# Design review: a minibinder against a bacterial CoA-binding domain-containing protein

Target sequence: MNHDSYTSDYLRDILSETRTIAVVGASPKPERPSYGVIQFLIACGYEVIPVNPGFAGKTILGQTVHASLADVPAVDMVDVFRNSDAVGGVVDEVLAMPELPKLIWMQIGVRNDEAAARAEAEGIKVGMNRCPKIDYPRVMKR

Starting binder, 66 residues: SAEKEFEDLLKSIYDKMGLSISFEEFKKLAISFFPDDYEEVDEMDAEDKQELRNFLKELAKFIKQQ

Here is the predicted structure of the unmutated complex.
């Protein structure tokens, strides 16, 4: 798949078929972009499960932070706030889950073509260098 | 002030990037990611400030690619 651009239909389909989202690299600090994105996703009606070993047991916007994806129940989307070079490890964790998510979403500035190819080989859709806070109003508006 | 520091950072990035949207539109989008309207910028440590700068640069790159 060409990951240099996505159609509005592609983005709409994955956002509309998603209900549960694990946010990897989530921070309880309001000055980090993940915080505002989690707030937005909750406001859209998504169930959000924050994941960060450094903040495990804390809460972000009322949600308990899990240490790893191994502790998270099945989710539809894994939303990644990690450096591009860390994405391969995140895909390793995703592929070890008992039920695979439908989608891995990599946030703005996050891209890893090798990791994306590994996920796609297992039937997982990938969106890279995008943010649902920007795309959702654009593709889901009426 | 924290507001002025944040706006100066946004302006420096905006001026370099040649974006198709106005500065006010760029600023509004950037602010939307931070619930307290940049009140905490001057309280941030050096690592947090660098991460903020990195995010704003990537946001500007993202906008330019659209």
């Amino acid at each position: 798949m060409n990951h240099d651009s996505y159609t509005s239909d592609y983005l709409r389909d994955i956002l509309s078929e998603t209900r549960t989202i694990a946010v990897v690299g989530a921070s309880p600090k309001p000055e980090r972009p993940s915080y505002g994105v989690i707030q937005f996703l909750i406001a859209c009606g998504y169930e959000v499960i924050p994941v960060n070993p450094g903040f495990a047991g804390k809460t972000i916007l009322g949600q308990t932070v899990h240490a790893s994806l191994a502790d998270v129940p099945a989710v539809d989307m894994v939303d990644v706030f990690r450096n591009s070079d860390a994405v391969g490890g995140v895909v390793d964790e995703v592929l070890a889950m008992p039920e695979l998510p439908k989608l891995i979403w990599m946030q703005i500035g996050v891209r890893n073509d090798e990791a994306a190819a590994r996920a796609e080989a297992e039937g997982i859709k990938v969106g890279m260098n995008r943010c649902p806070k920007i795309d959702y109003p654009r593709v889901m508006k009426r | 002030s924290a507001e002025k520091e944040f706006e100066d950072l946004l302006k420096s990035i905006y001026d370099k990037m040649g974006l198709s949207i106005s500065f006010e539109e760029f600023k509004k989008l950037a602010i939307s990611f931070f619930p307290d309207d940049y009140e905490e910028v001057d309280e941030m440590d050096a690592e947090d400030k660098q991460e903020l700068r990195n995010f704003l640069k990537e946001l500007a790159k993202f906008i330019k690619q659209q």

The site had a charged side, formed by the target's Lys29, Glu31 and Arg32, and a largely nonpolar side around its Pro33, Val37, Ile108, Cys131 and Ile134. The binder met them with helix 2, helix 3 and the connecting loop.

All structures and outcomes were computed, with each effect judged by comparing predicted interfaces, and nothing was measured. Each step mutated the parent, meaning the best binder design up to that point.

## Helix 3 and its target contacts

The first step put asparagine in place of Phe55 and glutamate in place of Phe62. Next to the parent, this variant was predicted to bind worse. Phe55 had rested on target Pro33, and Phe62 against target Ile108, Arg130 and Ile134, but the variant could not be placed reliably. Lost nonpolar contact was a likely cause, though the mutations' shares could not be separated.

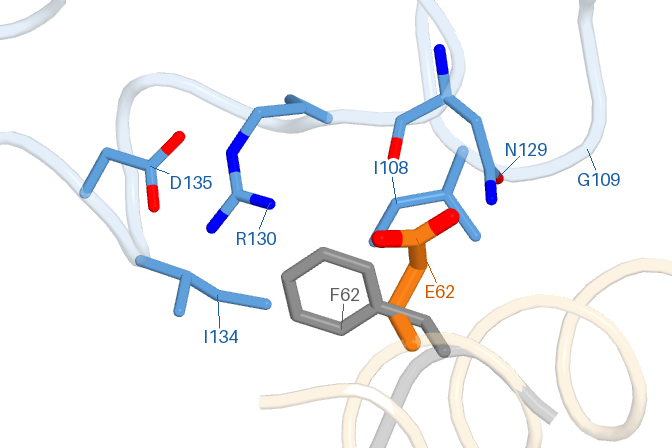
Glutamate (new, orange) in place of Phe62 (old, gray), overlaid on the parent's pose near target Ile108, Arg130 and Ile134 (blue). Only one of the repeated predictions is pictured each time, with dashes for its possible hydrogen bonds; the text counts only contacts that most of the models share.

Lysine in place of Phe62 was a probable large impairment to modelled binding. No dependable arrangement of the complex emerged. Lysine probably covered the target's isoleucines less well than a flat ring, and it would have brought positive charge near target Arg130.

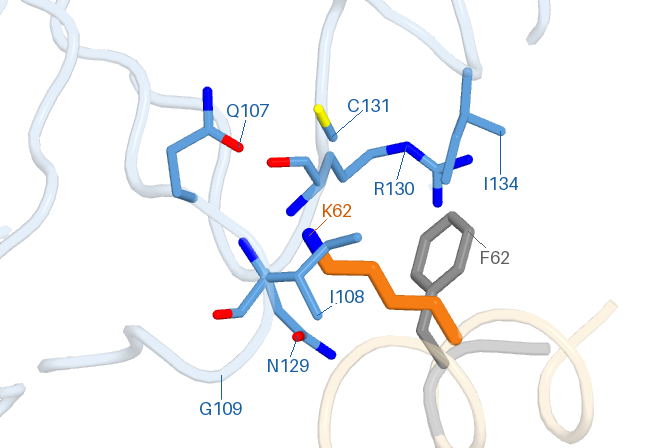
Lysine in place of Phe62, overlaid on the parent's pose near target Ile108, Arg130 and Ile134.

Glutamate in place of Phe62, this time alone, greatly destabilized the predicted complex. The binder's position was again uncertain, although an acid could in principle pair with target Arg130. With both charges disfavored, the ring's packing seemed to be what mattered.

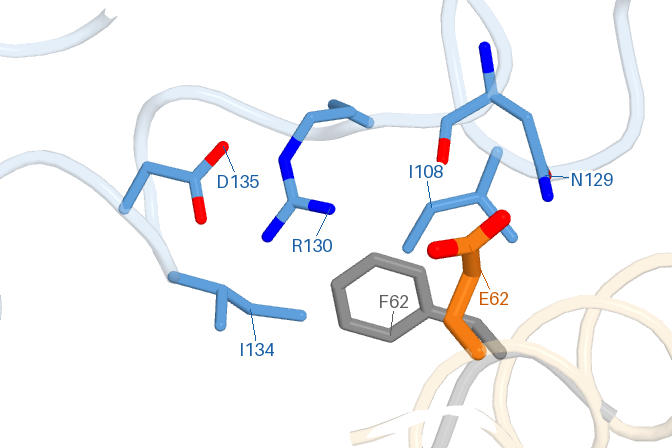
Glutamate in place of Phe62, overlaid on the parent's pose beside target Ile108, Arg130 and Ile134.

With lysine in place of Asp48, binding was expected to be weaker than the parent's. Asp48 had formed salt bridges with target Lys29 and Arg32, while lying near target Glu31. The variant had no trustworthy placement, plausibly because reversing the charge turned those bridges into repulsion. The starting design remained the parent.

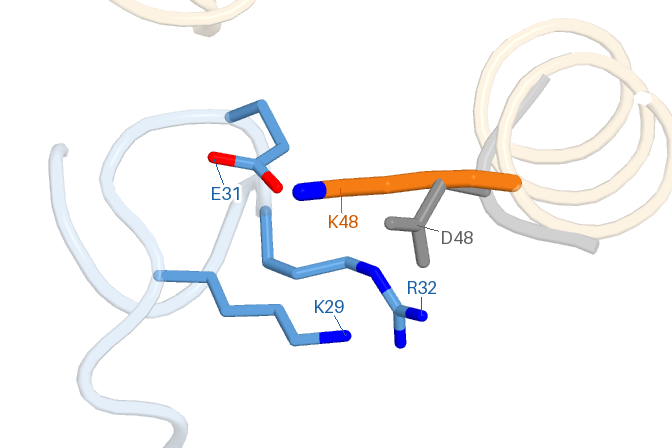
Lysine in place of Asp48, overlaid on the parent's pose near target Lys29, Glu31 and Arg32.

## The connecting loop and helix 3

Proline in place of Tyr38 was predicted to bind better than the parent and was carried forward. Neither residue made steady contact with the target from this loop position, but binder Glu40 no longer sat near the like charge of target Glu31. Proline restricts the backbone, so it may have helped indirectly by reshaping the loop.

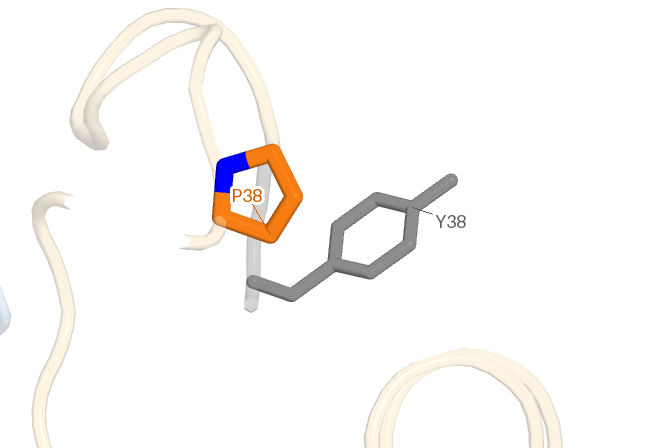
Proline in place of Tyr38, with the old binder overlaid on the new pose.

Asparagine in place of Glu58, with tyrosine in place of Phe62, was a probable wash for computed binding and was not kept. Tyr62 retained the contacts with target Ile108, Arg130 and Ile134, consistent with a preference for an aromatic ring. Asn58 touched target Ile108 as well as Gly109, the target residue Glu58 had met.

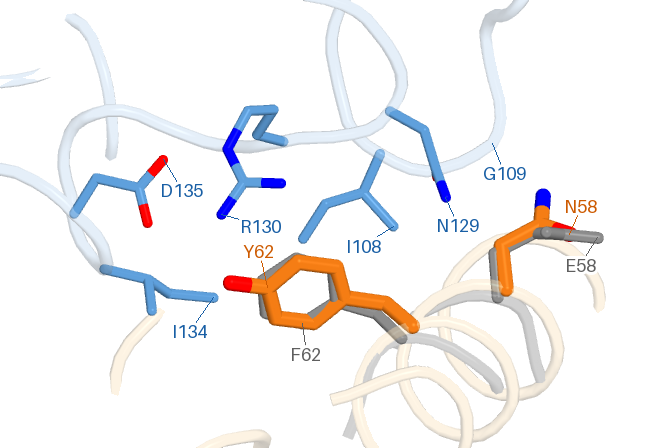
Tyrosine in place of Phe62 and asparagine in place of Glu58, with target Ile108, Gly109, Arg130 and Ile134.

Lysine in place of Glu51 destabilized the modelled complex. Both side chains lay against target Arg32, but lysine set a positive charge beside it. That repulsion probably outweighed a contact gained between binder Pro35 and target Tyr35.

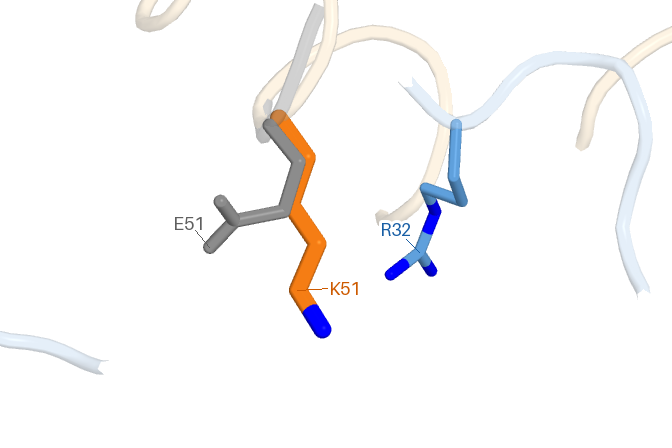
Lysine in place of Glu51, beside target Arg32.

For glutamate in place of Asp48, the expectation was weaker binding than the parent's. The longer acid kept the salt bridge to target Lys29 and stayed near target Glu31, but lost the bridge to target Arg32, which paired with binder Glu51 instead. Aspartate's shorter reach apparently mattered along with its charge.

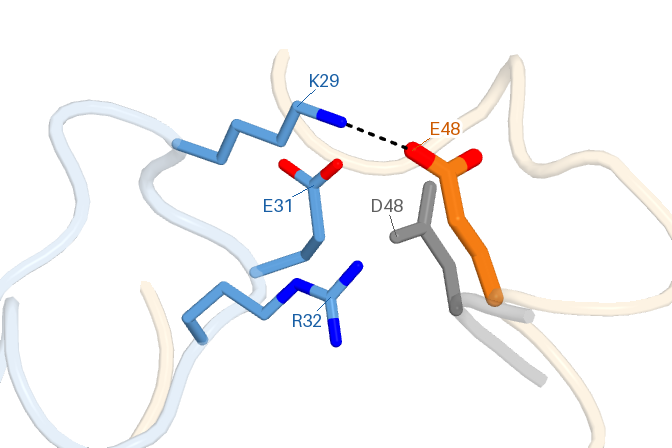
Glutamate in place of Asp48, with target Lys29, Glu31 and Arg32.

## Helix 2 at the nonpolar patch

Compared with the parent, the variant with glutamine in place of Phe33 was predicted to bind far worse. The ring had nestled among target Val37, Cys131, Lys133 and Ile134, and without it the binder had no well-defined position. A flexible polar amide was presumably a poor match for this mostly hydrophobic surface.

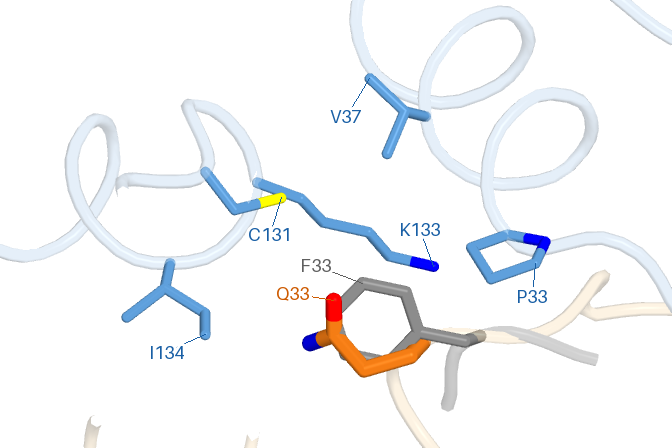
Glutamine in place of Phe33, with target Val37, Cys131, Lys133 and Ile134.

Valine in place of Phe33, together with aspartate in place of Glu58, was predicted to be a severe impairment. No reliable complex was found. Valine may have been too small to fill the ring's space, although shortening the acid next to target Gly109 could also have contributed.

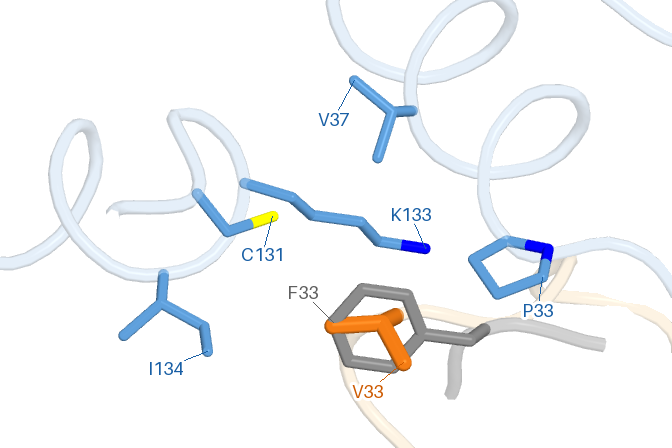
Valine in place of Phe33, with target Val37, Cys131, Lys133 and Ile134.

## The loop and its flanking helices

Leucine in place of Glu40 and asparagine in place of Glu58 stabilized the predicted complex, and both joined Pro38 in the parent. Glu40 had only grazed target Pro30, whereas Leu40 lay against target Glu31. Asn58 added target Ile108 to the contact with target Gly109. Salt bridges also appeared from binder Asp45 to target Lys29 and from binder Glu47 to target Arg32. The loop may have seated better, but neither mutation was tested alone.

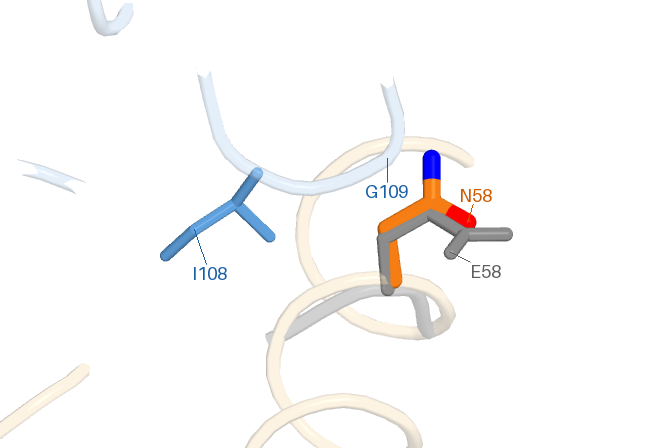
Asparagine in place of Glu58, beside target Ile108 and Gly109.

With isoleucine in place of Asn58, binding was expected to be much weaker than the new parent's. Isoleucine touched target Ile108 but lost target Gly109. Farther away, binder Phe34, Leu40 and Asp45 lost their respective contacts with target Pro33, Glu31 and Lys29. This suggested that a side chain branched near the backbone fitted poorly here and shifted the binder.

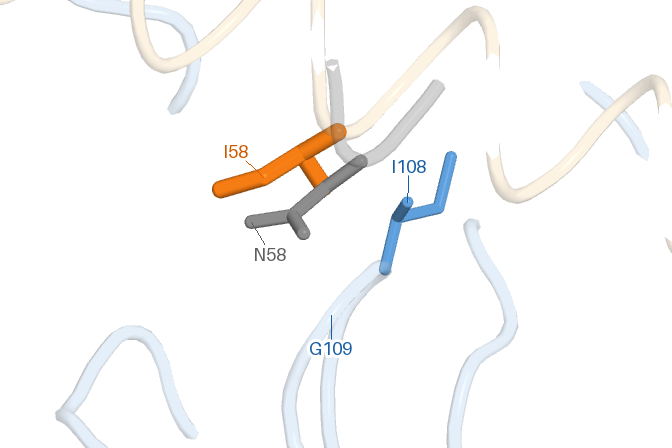
Isoleucine in place of Asn58, beside target Ile108 and Gly109.

The variant with tyrosine in place of Phe33 and asparagine in place of Asp45 was modelled as binding far worse than the parent. Its placement was unresolved. The added hydroxyl may have crowded the nonpolar patch, and the neutral amide could not sustain a salt bridge with target Lys29. Either mutation, or both, could have been responsible.

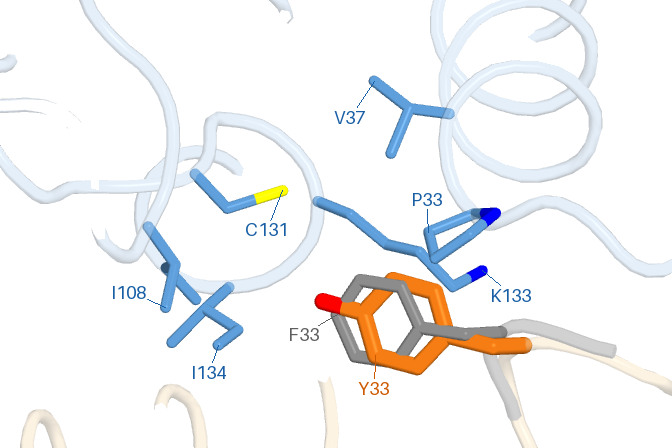
Tyrosine in place of Phe33, overlaid on the parent's pose near target Val37, Cys131, Lys133 and Ile134.

Glutamine in place of Met44 strongly destabilized the computed complex. Methionine had packed against target Glu31, which glutamine hardly reached. Binder Leu40 also left that residue, and binder Asp45 lost its bridge to target Lys29. Since the side chains are similar in length, methionine's nonpolar character probably helped hold the loop in position.

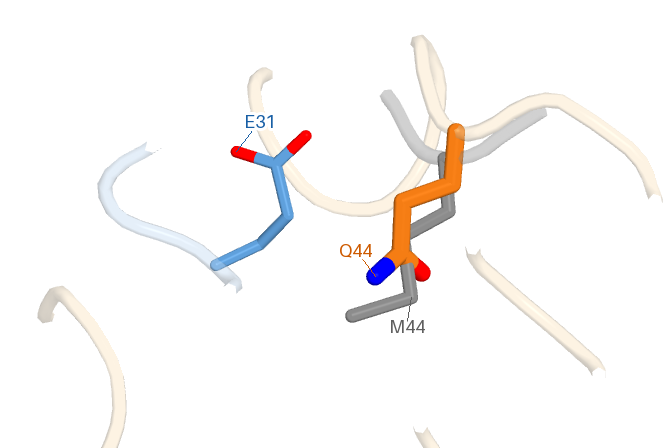
Glutamine in place of Met44, beside target Glu31.

For leucine in place of Val41 with lysine in place of Glu43, expected binding was stronger than the parent's, and both were carried forward. Position 41 had no persistent target contact before or after, and position 43 still only brushed target Glu31, so the contacts did not explain the gain. Relief of longer-range repulsion or better packing within the binder remained possible.

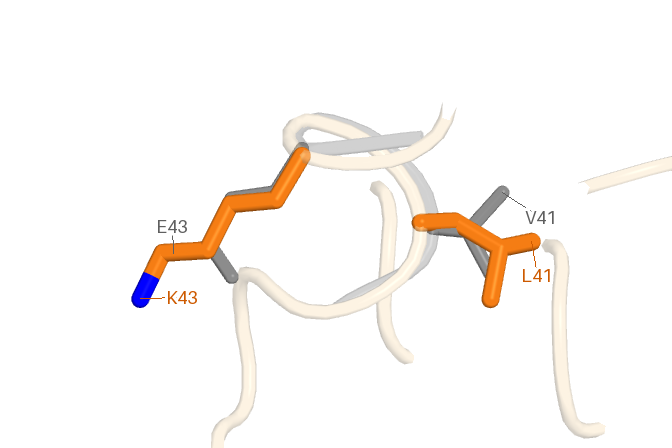
Lysine in place of Glu43 and leucine in place of Val41.

Arginine in place of Lys43 was predicted to bind about as well as the parent, so lysine stayed. Arginine formed a salt bridge with target Glu31, which lysine had scarcely touched. Such a pair can add little when its attraction is offset by the cost of shedding water and fixing a flexible side chain.

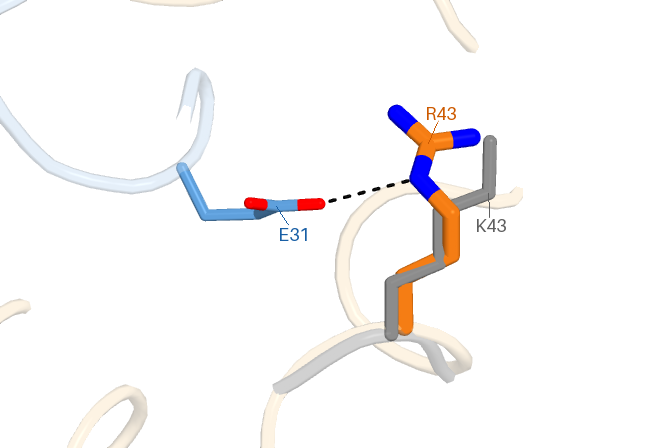
Arginine in place of Lys43, beside target Glu31.

## The aromatic contacts

Valine in place of Phe33, combined with glutamate in place of Asn58, was a probable major impairment in the model. The parent's ring had covered the patch around target Val37, and Asn58 had met target Gly109, but the variant could not be positioned with confidence. Earlier parents had accommodated Glu58, which pointed toward the missing ring without isolating it.

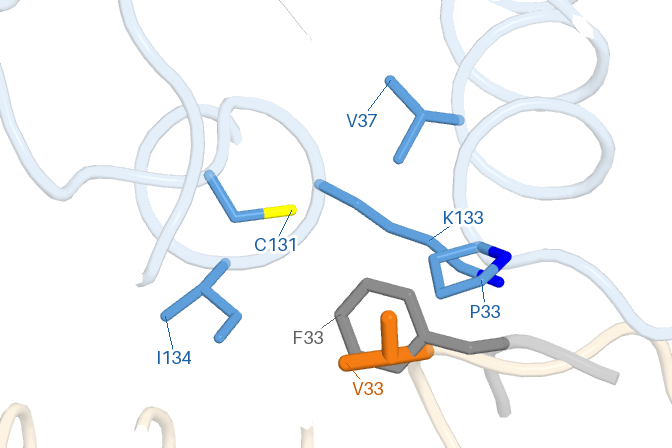
Valine in place of Phe33, among target Val37, Cys131, Lys133 and Ile134.

Alanine in place of Phe34 and asparagine in place of Glu47 greatly destabilized the modelled complex. Phe34 had lain against target Glu31 and Pro33, whereas alanine made no lasting contact. Glu47's salt bridge with target Arg32 gave way to a glancing touch. Binder Pro35 moved from target Pro30 to target Glu31, binder Leu40 did the reverse, and binder Asp45 lost target Lys29. The loop appeared to have slipped under the combined changes.

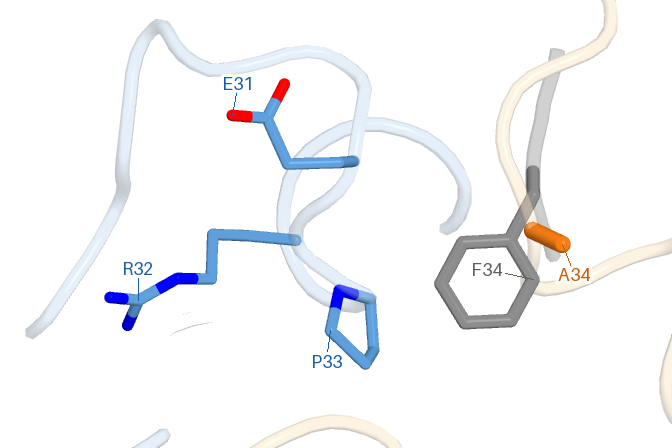
Alanine in place of Phe34, with target Glu31, Arg32 and Pro33.

With tryptophan in place of Phe33 and glutamine in place of Phe62, predicted binding was far worse than the parent's. Both phenylalanines had touched target Ile134 and its neighbors, and the variant gave no credible placement. Tryptophan may have been too bulky and glutamine too polar, but this step could not distinguish their effects.

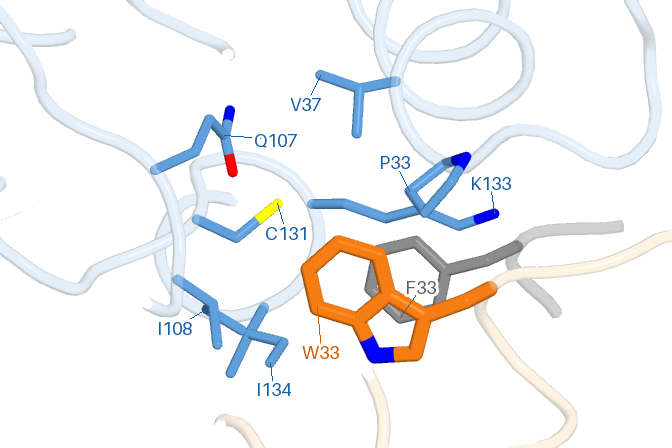
Tryptophan in place of Phe33, with target Val37, Ile108, Cys131, Lys133 and Ile134.

## The interface as a whole

The best design carried Pro38, Leu40, Leu41, Lys43 and Asn58. It had a confidently modelled interface and was predicted to bind far better than the starting design.

Final sequence: SAEKEFEDLLKSIYDKMGLSISFEEFKKLAISFFPDDPELLDKMDAEDKQELRNFLKNLAKFIKQQ

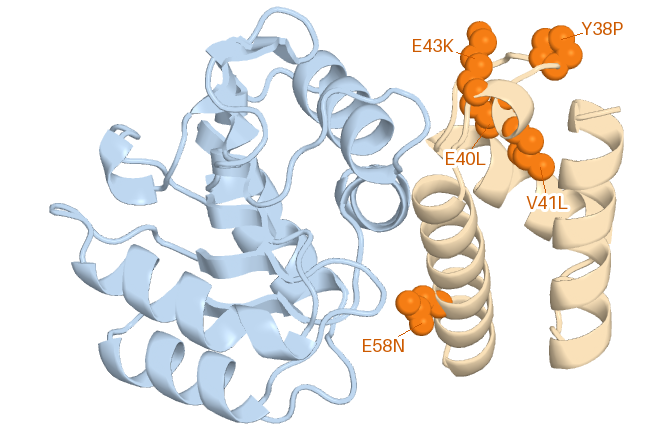
The final complex, with the target pale blue, the binder pale orange and side chains that differ from the start as orange spheres.

The predictions favored aromatic binder residues on the target's nonpolar side: phenylalanine at 33, and phenylalanine or possibly tyrosine at 62. Charge at 62 was costly, and every variant that replaced Phe33 fared far worse, though only glutamine was tried alone. Binder Phe34 and Phe55 also looked worth keeping, on the evidence of paired mutations. At binder position 58, asparagine was much preferred to isoleucine.

On the charged side, the predictions favored binder acids facing target Lys29 and Arg32: specifically aspartate at 48, and glutamate over lysine at 51, with less direct support for Asp45 and Glu47. In the binder's loop they favored proline at 38 and nonpolar Met44 against target Glu31, while Leu40, Leu41 and Lys43 were supported only as parts of pairs. The changes to avoid, by these predictions, were polar replacements for the hydrophobic anchors, a longer acid at 48, and positive charge beside target Arg32.